The surface of the hemin receptor from Hyphomicrobiales that this minibinder covers is mostly helical and mostly greasy. L31, I40, L41, F91 and V94 form one hydrophobic area, and M67, L69, M70, A73, V74, L77 and L125 form another. Polar and charged residues lie among them: acidic E35, E37 and E66, basic R51, K52 and R80, and the neutral pair N62 and H81. In the starting design, binder helix 3 makes most of the contacts, helix 1 adds F21, F24 and A25, and the loop from G41 to G50 runs along L41, Q49 and Y84. All structures and all effects on binding described here are computed by a prediction model; none has been measured in a laboratory.

Target sequence: MTPDQVLLLRSGFDKLRPISEQAAALFYARLFEIEPEARILFKSPMPEQGRKLMATLASVINGIDEMHLMRPAVQNLGRRHHGYGVTQAHFVPVGVALLWMLERCLGDDFTPAARDAWLAAYTALADIMMHAE
Starting binder sequence: SEEDLSPEEQRRYARRFVRLFVRFANEGDEEAMREIARMAGVEGVPDNPGSPAYLIALILLILHYLRYLEILRR

Predicted complex (target, then binder):
Amino acid sequence: MTPDQVLLLRSGFDKLRPISEQAAALFYARLFEIEPEARILFKSPMPEQGRKLMATLASVINGIDEMHLMRPAVQNLGRRHHGYGVTQAHFVPVGVALLWMLERCLGDDFTPAARDAWLAAYTALADIMMHAE
Amino acid sequence: SEEDLSPEEQRRYARRFVRLFVRFANEGDEEAMREIARMAGVEGVPDNPGSPAYLIALILLILHYLRYLEILRR
Repeated sequence: MTPDQVLLLRSGFDKLRPISEQAAALFYARLFEIEPEARILFKSPMPEQGRKLMATLASVINGIDEMHLMRPAVQNLGRRHHGYGVTQAHFVPVGVALLWMLERCLGDDFTPAARDAWLAAYTALADIMMHAE
Repeated sequence: SEEDLSPEEQRRYARRFVRLFVRFANEGDEEAMREIARMAGVEGVPDNPGSPAYLIALILLILHYLRYLEILRR
């Protein structure tokens, strides 16, 4: 990722922070619309799940330049799950929900360049798992 | 609750998550997977690894793994 893309991620997340509960709620609403079975994953009240999601995103963005540290374990995870049909397509529901939430929360600030930066970050995660072969 | 942990307690929590994630990833340790799922609030992971919900859970666990690696790097 370029330095400008990292700045776009951080700028976007700073704008989400004041409305983080709404952002998380939008993400999960879209995720469950695309994949209703995902709802079974969450036993706790959704506001708590939303706080966990937003804390996780904050940390991921703060450490975006260190994604290589996860590579050995995530590659092994991908390798172990190859026979269960883990493909690029499986990253689509989470990615679509993420980008949809960003578009709704950021409005005009979600420029094509900002969308490209967020997509690049998400795709880098998916590529680590998919290139485990 | 993780929100109430001191910085040192947060690092211990993170270290435990990272150790279990690696055991799951490298050895297929099913009990380790269930514990990190519980720690991440992703408790309803189905038994069938081919189900869409299982695969979404994997993605969420990877995001938490990144979070805890970042916490431990500080």

### Design 1: position 43

The first design carries one substitution, E to D at position 43, in the binder loop. Predicted affinity is essentially unchanged, and the starting sequence remains the best design so far. E43 meets the target through a hydrogen bond between its backbone and that of L41. D43 keeps this bond and also touches K43 of the target. Since the main contact is made by backbone, a shorter acid probably changes little here.

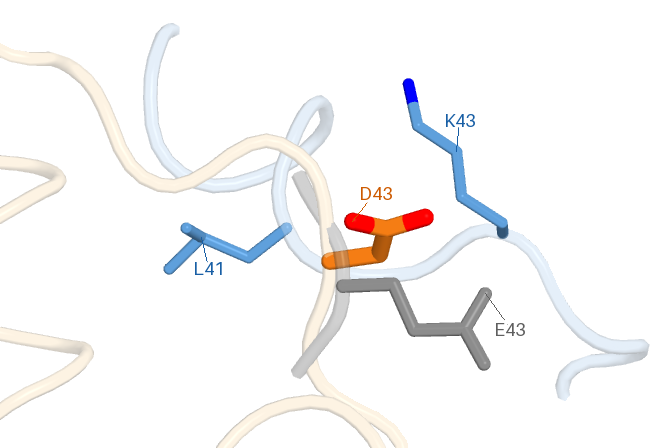
Close-up of E to D at position 43, with the old side chain in gray, the new one in orange and target residues L41 and K43 in blue. Here and below, any dashes link polar atoms that lie close in one sampled model; the text follows the consensus of the predictions, so the two can differ.

### Design 2: positions 58 and 70

Two helix 3 substitutions come together: L to I at position 58 and E to T at position 70. Predicted affinity again stays level, and neither is carried forward. L58 packs against L77 and H81 of the target; I58 keeps L77 and exchanges H81 for M129. E70 hydrogen-bonds to N62, whereas T70 merely rests on G63. Binder R67 gains a hydrogen bond to T56, which may offset that loss.

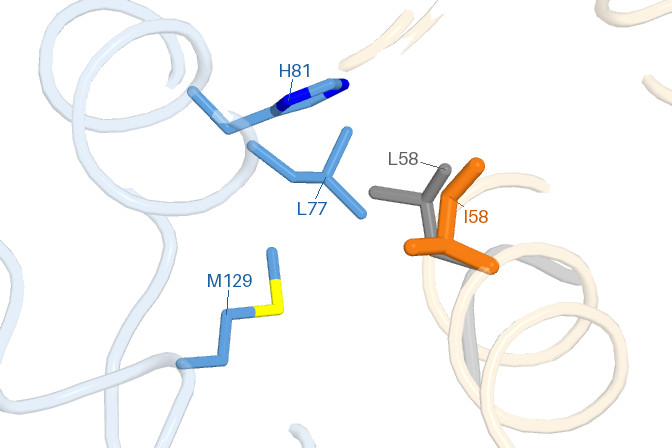
Close-up of L to I at position 58, with target residues L77, H81 and M129.

### Design 3: position 41

This design has G to S at position 41, where the loop follows helix 2. Predicted affinity falls, so the substitution is dropped. G41 offers a backbone hydrogen bond to Q49 of the target, and S41 retains it. S41 also packs on K52, and binder E2 forms a salt bridge with that same lysine. The contacts therefore don't explain the decline; one possibility is that the loop favors a residue with no side chain.

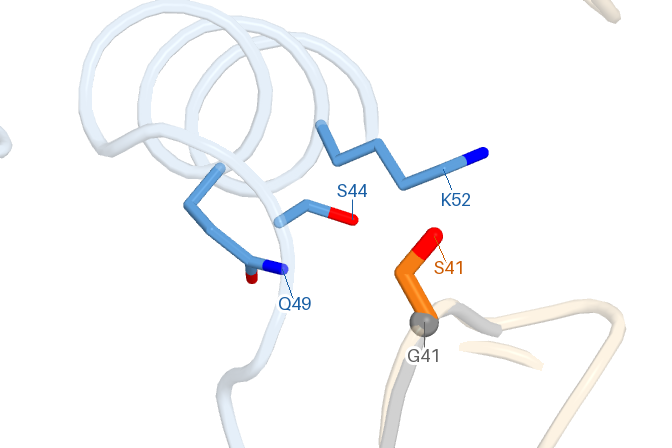
Close-up of G to S at position 41, with target residues S44, Q49 and K52.

### Design 4: position 2

Here E becomes D at position 2, near the binder's N-terminus. The substitution is predicted to destabilize the complex, and E2 stays. In the best design so far, E2 makes only a marginal contact with K52 of the target, and D2 makes no lasting one. Both side chains are negative, so the charge still suits a lysine; the shorter reach of D is the likelier drawback.

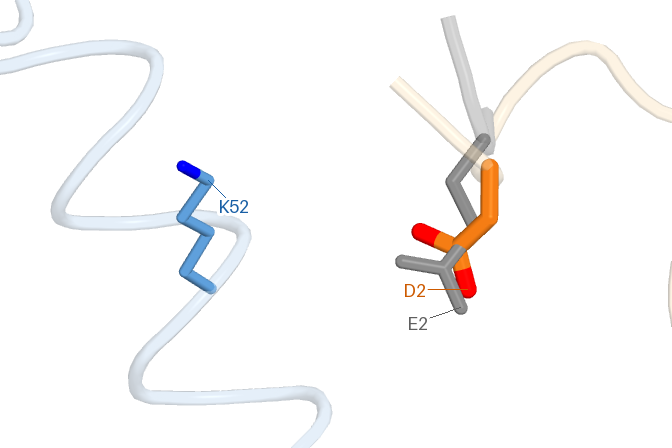
Close-up of E to D at position 2, with target residue K52.

### Design 5: positions 40 and 50

A to N at position 40, in helix 2, is paired with G to N at position 50, in the loop before helix 3. Together they lower predicted affinity, and both are set aside. N40 touches Q49 and K52 as faintly as A40 did. N50 does more than G50: its side chain hydrogen-bonds to the backbone of Y84 and packs on that residue. Meanwhile, binder Y54 loses its hydrogen bond to H81. That loss may outweigh the new bond, though the pair can't be separated.

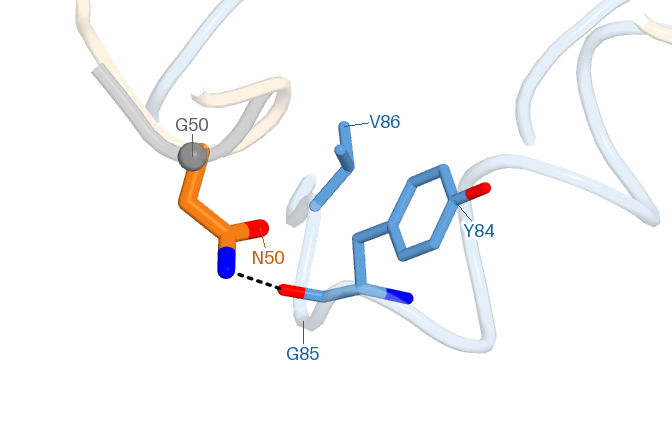
Close-up of G to N at position 50, with target residues Y84, G85 and V86.

### Design 6: position 49

The substitution is P to M at position 49, in the same loop. Predicted affinity drops, and P49 is kept. P49 packs on Y84 of the target; M49 covers both Y84 and H81. Elsewhere, G41 gives up its backbone hydrogen bond to Q49, and A53 no longer packs on L41. Methionine is more flexible than proline, so the loop may be held less firmly, at a cost greater than the added contact.

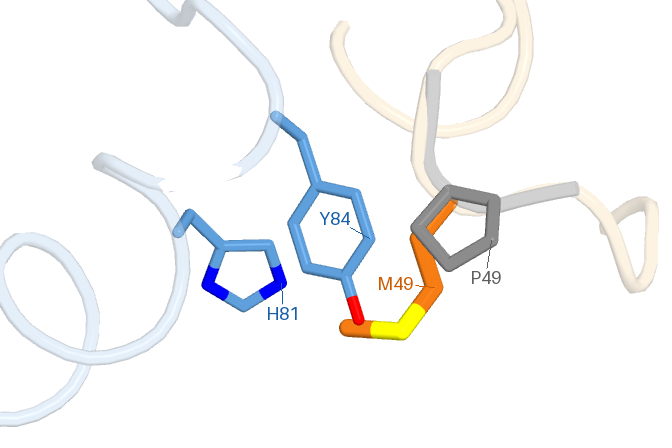
Close-up of P to M at position 49, with target residues H81 and Y84.

### Design 7: positions 40 and 69

A to D at position 40 is combined with L to I at position 69, in helix 3. The pair is predicted to destabilize the complex and is not retained. D40 gains a backbone hydrogen bond to Q49, and E2 a salt bridge with K52. On the greasy side, I69 still packs on the target's L69 but not on M70, while F21 loses V74 and both P46 and A53 lose I40. The thinner hydrophobic packing may be what costs affinity, whichever substitution causes it.

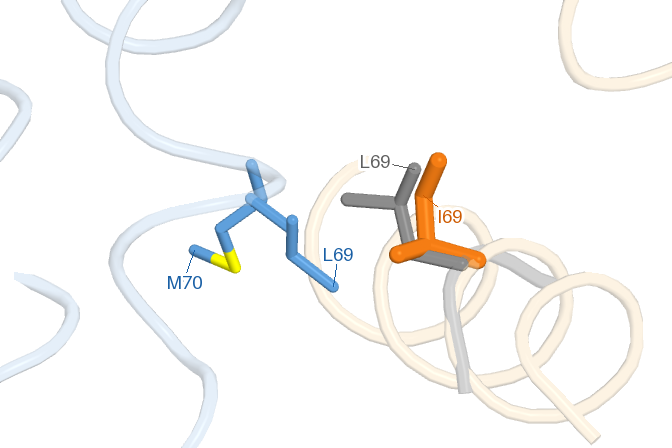
Close-up of L to I at position 69, with target residues L69 and M70.

### Design 8: positions 57 and 67

Both substitutions fall in helix 3: A to P at position 57 and R to D at position 67. Predicted affinity falls by a large margin, and the best design so far stands. Before the change, A57 packs on L41 of the target and R67 lies along T56 and S59. Afterwards the model can't place the binder reliably, so no new contacts can be read. Proline commonly disrupts a helix when placed inside one, a plausible cause, but the part played by D67 remains unknown.

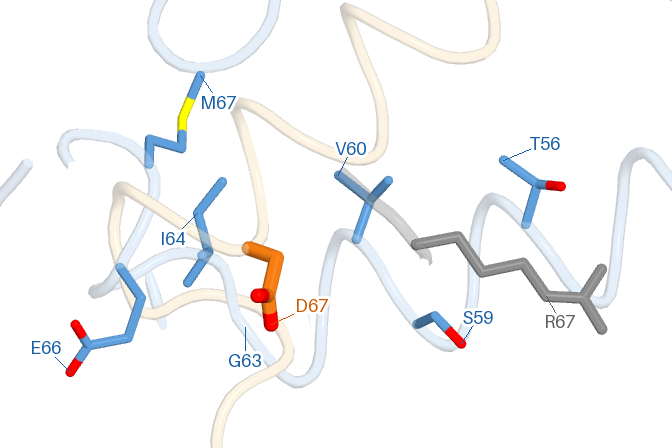
Close-up of R to D at position 67, with the variant laid onto the earlier design's pose and target residues T56, S59, V60, G63, I64, E66 and M67.

### Design 9: positions 58 and 69

This time L becomes M at position 58 and L becomes Q at position 69. The two leave predicted affinity about where it was, and neither is adopted. M58 keeps H81 but loses L77; Q69 keeps M70 but loses the target's L69. F21, A53 and I62 also give up some hydrophobic packing, while E2 forms a salt bridge with K52 and E70 reaches S59. These gains and losses may roughly cancel.

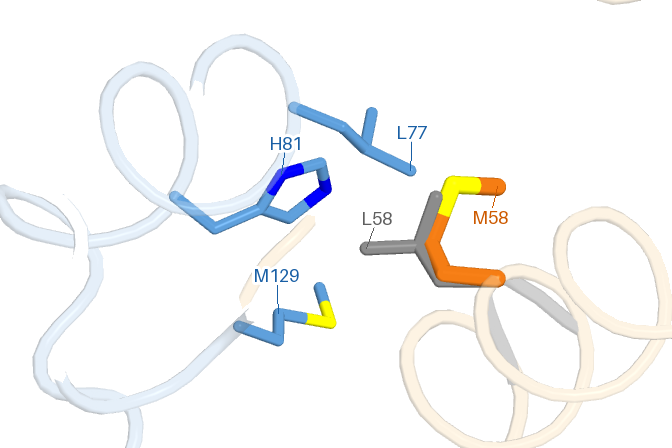
Close-up of L to M at position 58, with target residues L77, H81 and M129.

### Design 10: position 62

A single substitution, I to T at position 62, lies in the middle of helix 3. Predicted affinity rises, and T62 is carried forward into a new best design so far. I62 packs on M70, V74, L77 and L125 of the target, while T62 keeps only V74 and L125. Nearby, E70 now packs on S59 and R73 on L69. Fewer greasy contacts at position 62 would not suggest a gain, so the contacts leave this result largely unexplained.

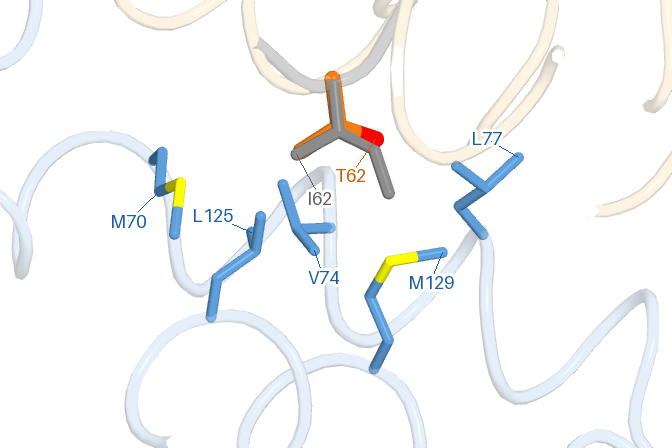
Close-up of I to T at position 62, with target residues M70, V74, L77, L125 and M129.

### Design 11: positions 55 and 67

Built on T62, this design has L to A at position 55 and R to K at position 67. The pair is predicted to stabilize the complex, and both are carried forward. A55 of the binder still packs on H90, as L55 did. K67 keeps its positive charge and its packing on T56 and S59, losing only the target's own A55. Binder I59 newly meets M129. Smaller or simpler side chains evidently suffice at these positions, but the gain can't be assigned to either one.

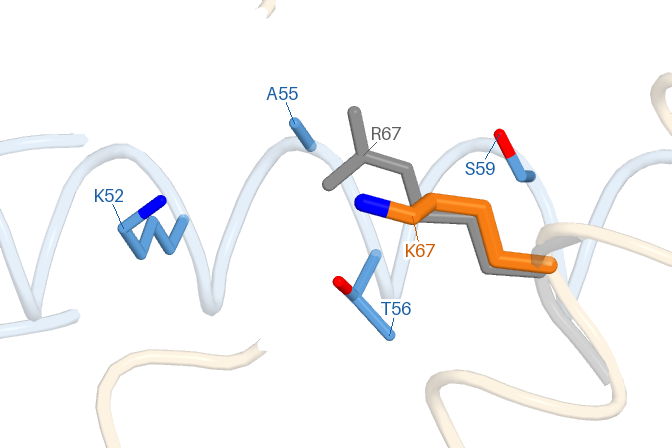
Close-up of R to K at position 67, with target residues K52, A55, T56 and S59.

### Design 12: position 50

G to L at position 50 returns to the loop ahead of helix 3. Predicted affinity falls steeply, and G50 is restored. G50 lies lightly against Y84 and H90; L50 packs on G85 and V86, and its backbone hydrogen-bonds to H90. In exchange, F21 loses V74, Y65 loses M70, and G44 loses its backbone hydrogen bond with L41. The bulk of leucine may shift the binder enough to weaken these distant contacts.

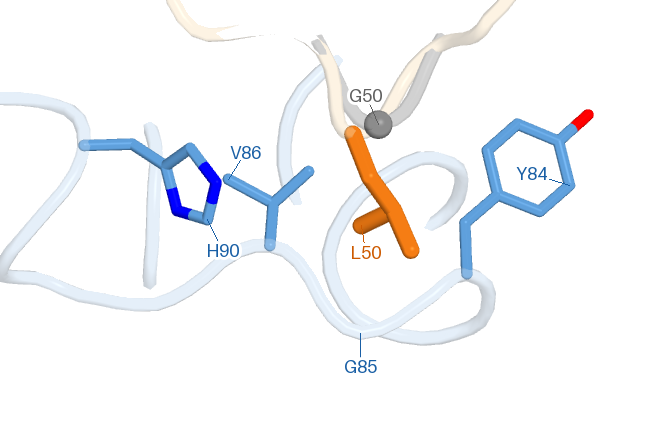
Close-up of G to L at position 50, with target residues Y84, G85, V86 and H90.

### Design 13: positions 42 and 58

V to L at position 42, in the loop, joins L to I at position 58. Predicted affinity declines, and neither is kept. V42 packs on L41 of the target, while L42 turns to F42. I58 packs on L77 in place of H81. The region around L41 suffers: G44 loses its backbone hydrogen bond there, and A53 loses both I40 and L41. The larger side chain at position 42 may disturb this fit, though the design doesn't isolate it.

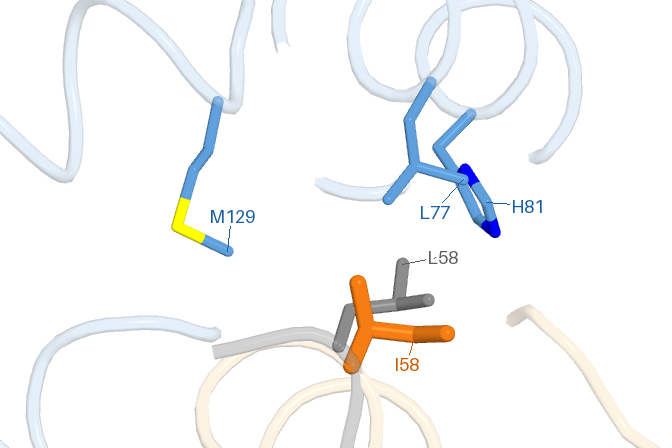
Close-up of L to I at position 58, with target residues L77, H81 and M129.

### Design 14: position 56

I to E at position 56 puts a charge on the contact face of helix 3. Predicted affinity falls sharply, and I56 remains. I56 packs on L31, E35, L41 and V94 of the target. E56 keeps only V94 and sits close to E35, which is also negative. Loss of greasy contact and repulsion between like charges offer a consistent explanation.

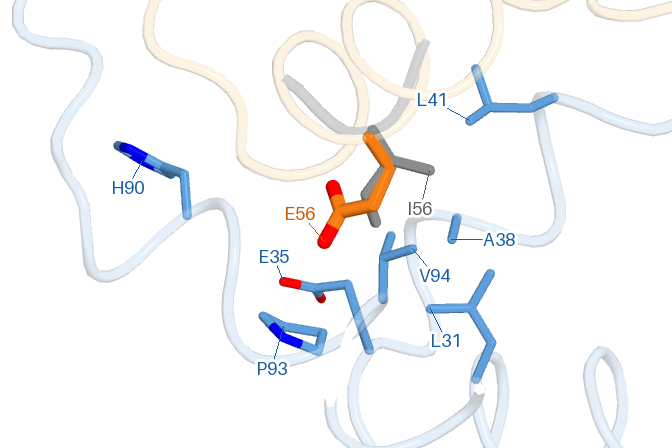
Close-up of I to E at position 56, with target residues L31, E35, A38, L41, H90, P93 and V94.

### Design 15: positions 25 and 67

A to Y at position 25, in helix 1, accompanies K to Y at position 67. The two are predicted to destabilize the complex strongly, and both are rejected. A25 packs on A73 and L77; Y25 instead contacts R80 and H81, with a hydrogen bond to each. Y67 retains T56 but leaves S59. F21 loses A73 and V74, and F24 loses L77. A bulky tyrosine at position 25 may push helix 1 off this greasy patch, although Y67 could share the blame.

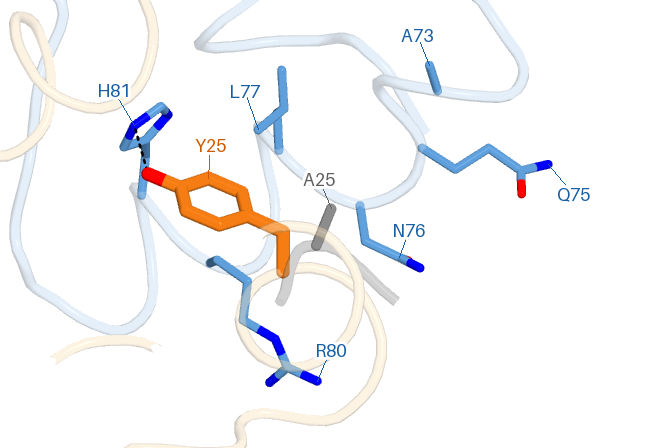
Close-up of A to Y at position 25, with target residues A73, Q75, N76, L77, R80 and H81.

### Design 16: positions 43 and 60

E to D at position 43 reappears, now with L to F at position 60, in helix 3. Predicted affinity rises, and both are carried forward. D43 preserves the backbone hydrogen bond with L41. L60 packs on F42 alone, whereas F60 meets F27, Y28 and F42, an aromatic side chain among aromatic neighbors. Because D43 by itself made no real difference in the original sequence, F60 is the likelier source of the gain.

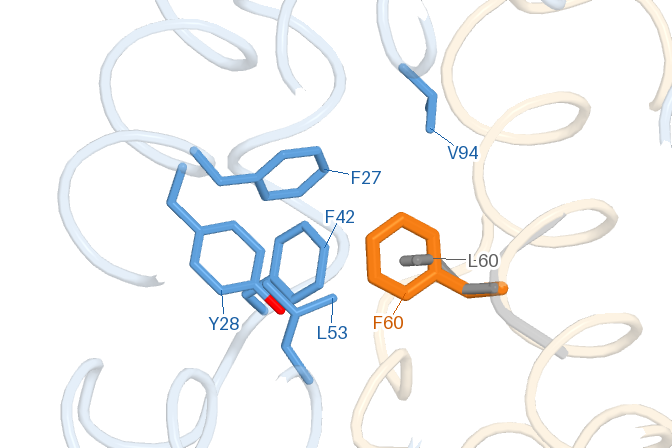
Close-up of L to F at position 60, with target residues F27, Y28, F42, L53 and V94.

This last design is the overall best, and its predicted affinity is far above that of the starting design. It differs by D43, A55, F60, T62 and K67.

Final binder sequence: SEEDLSPEEQRRYARRFVRLFVRFANEGDEEAMREIARMAGVDGVPDNPGSPAYAIALIFLTLHYLKYLEILRR

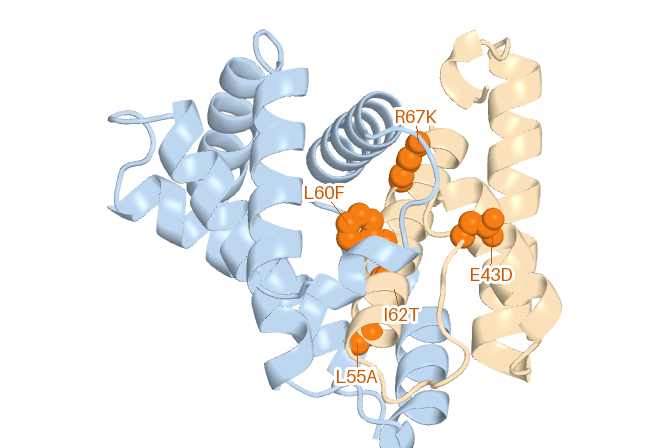
The whole final complex, with the target in pale blue, the binder in pale orange and the side chains that differ from the start as orange spheres.

### What this target wants from a binder

The predictions favor a binder whose helix 3 carries the interface. Position 56 should be hydrophobic, to sit among L31, L41 and V94, and an acid there should be avoided because E35 is close. Position 60 appears to suit an aromatic residue facing F27, Y28 and F42. Position 62 does better with T than with I, for reasons the contacts don't show. A at 55 and K at 67 are favored as a pair; D or Y at 67 appeared only in designs that fell sharply, each beside another substitution. Position 58 tolerates I or M in some pairings, so its exact shape seems less critical.

In helix 1, a small residue at position 25 lets F21 and F24 lie on A73, V74 and L77, and tyrosine is best avoided there, with the caveat that it was modelled only alongside Y67. The loop favors G at 41 and 50 and P at 49, with a large side chain at 50 especially unfavorable. Either acid serves at position 43, where the backbone does the work, while position 2 prefers the longer E near K52. Across these designs, a new contact often fails to raise predicted affinity when established packing or backbone hydrogen bonds are lost elsewhere.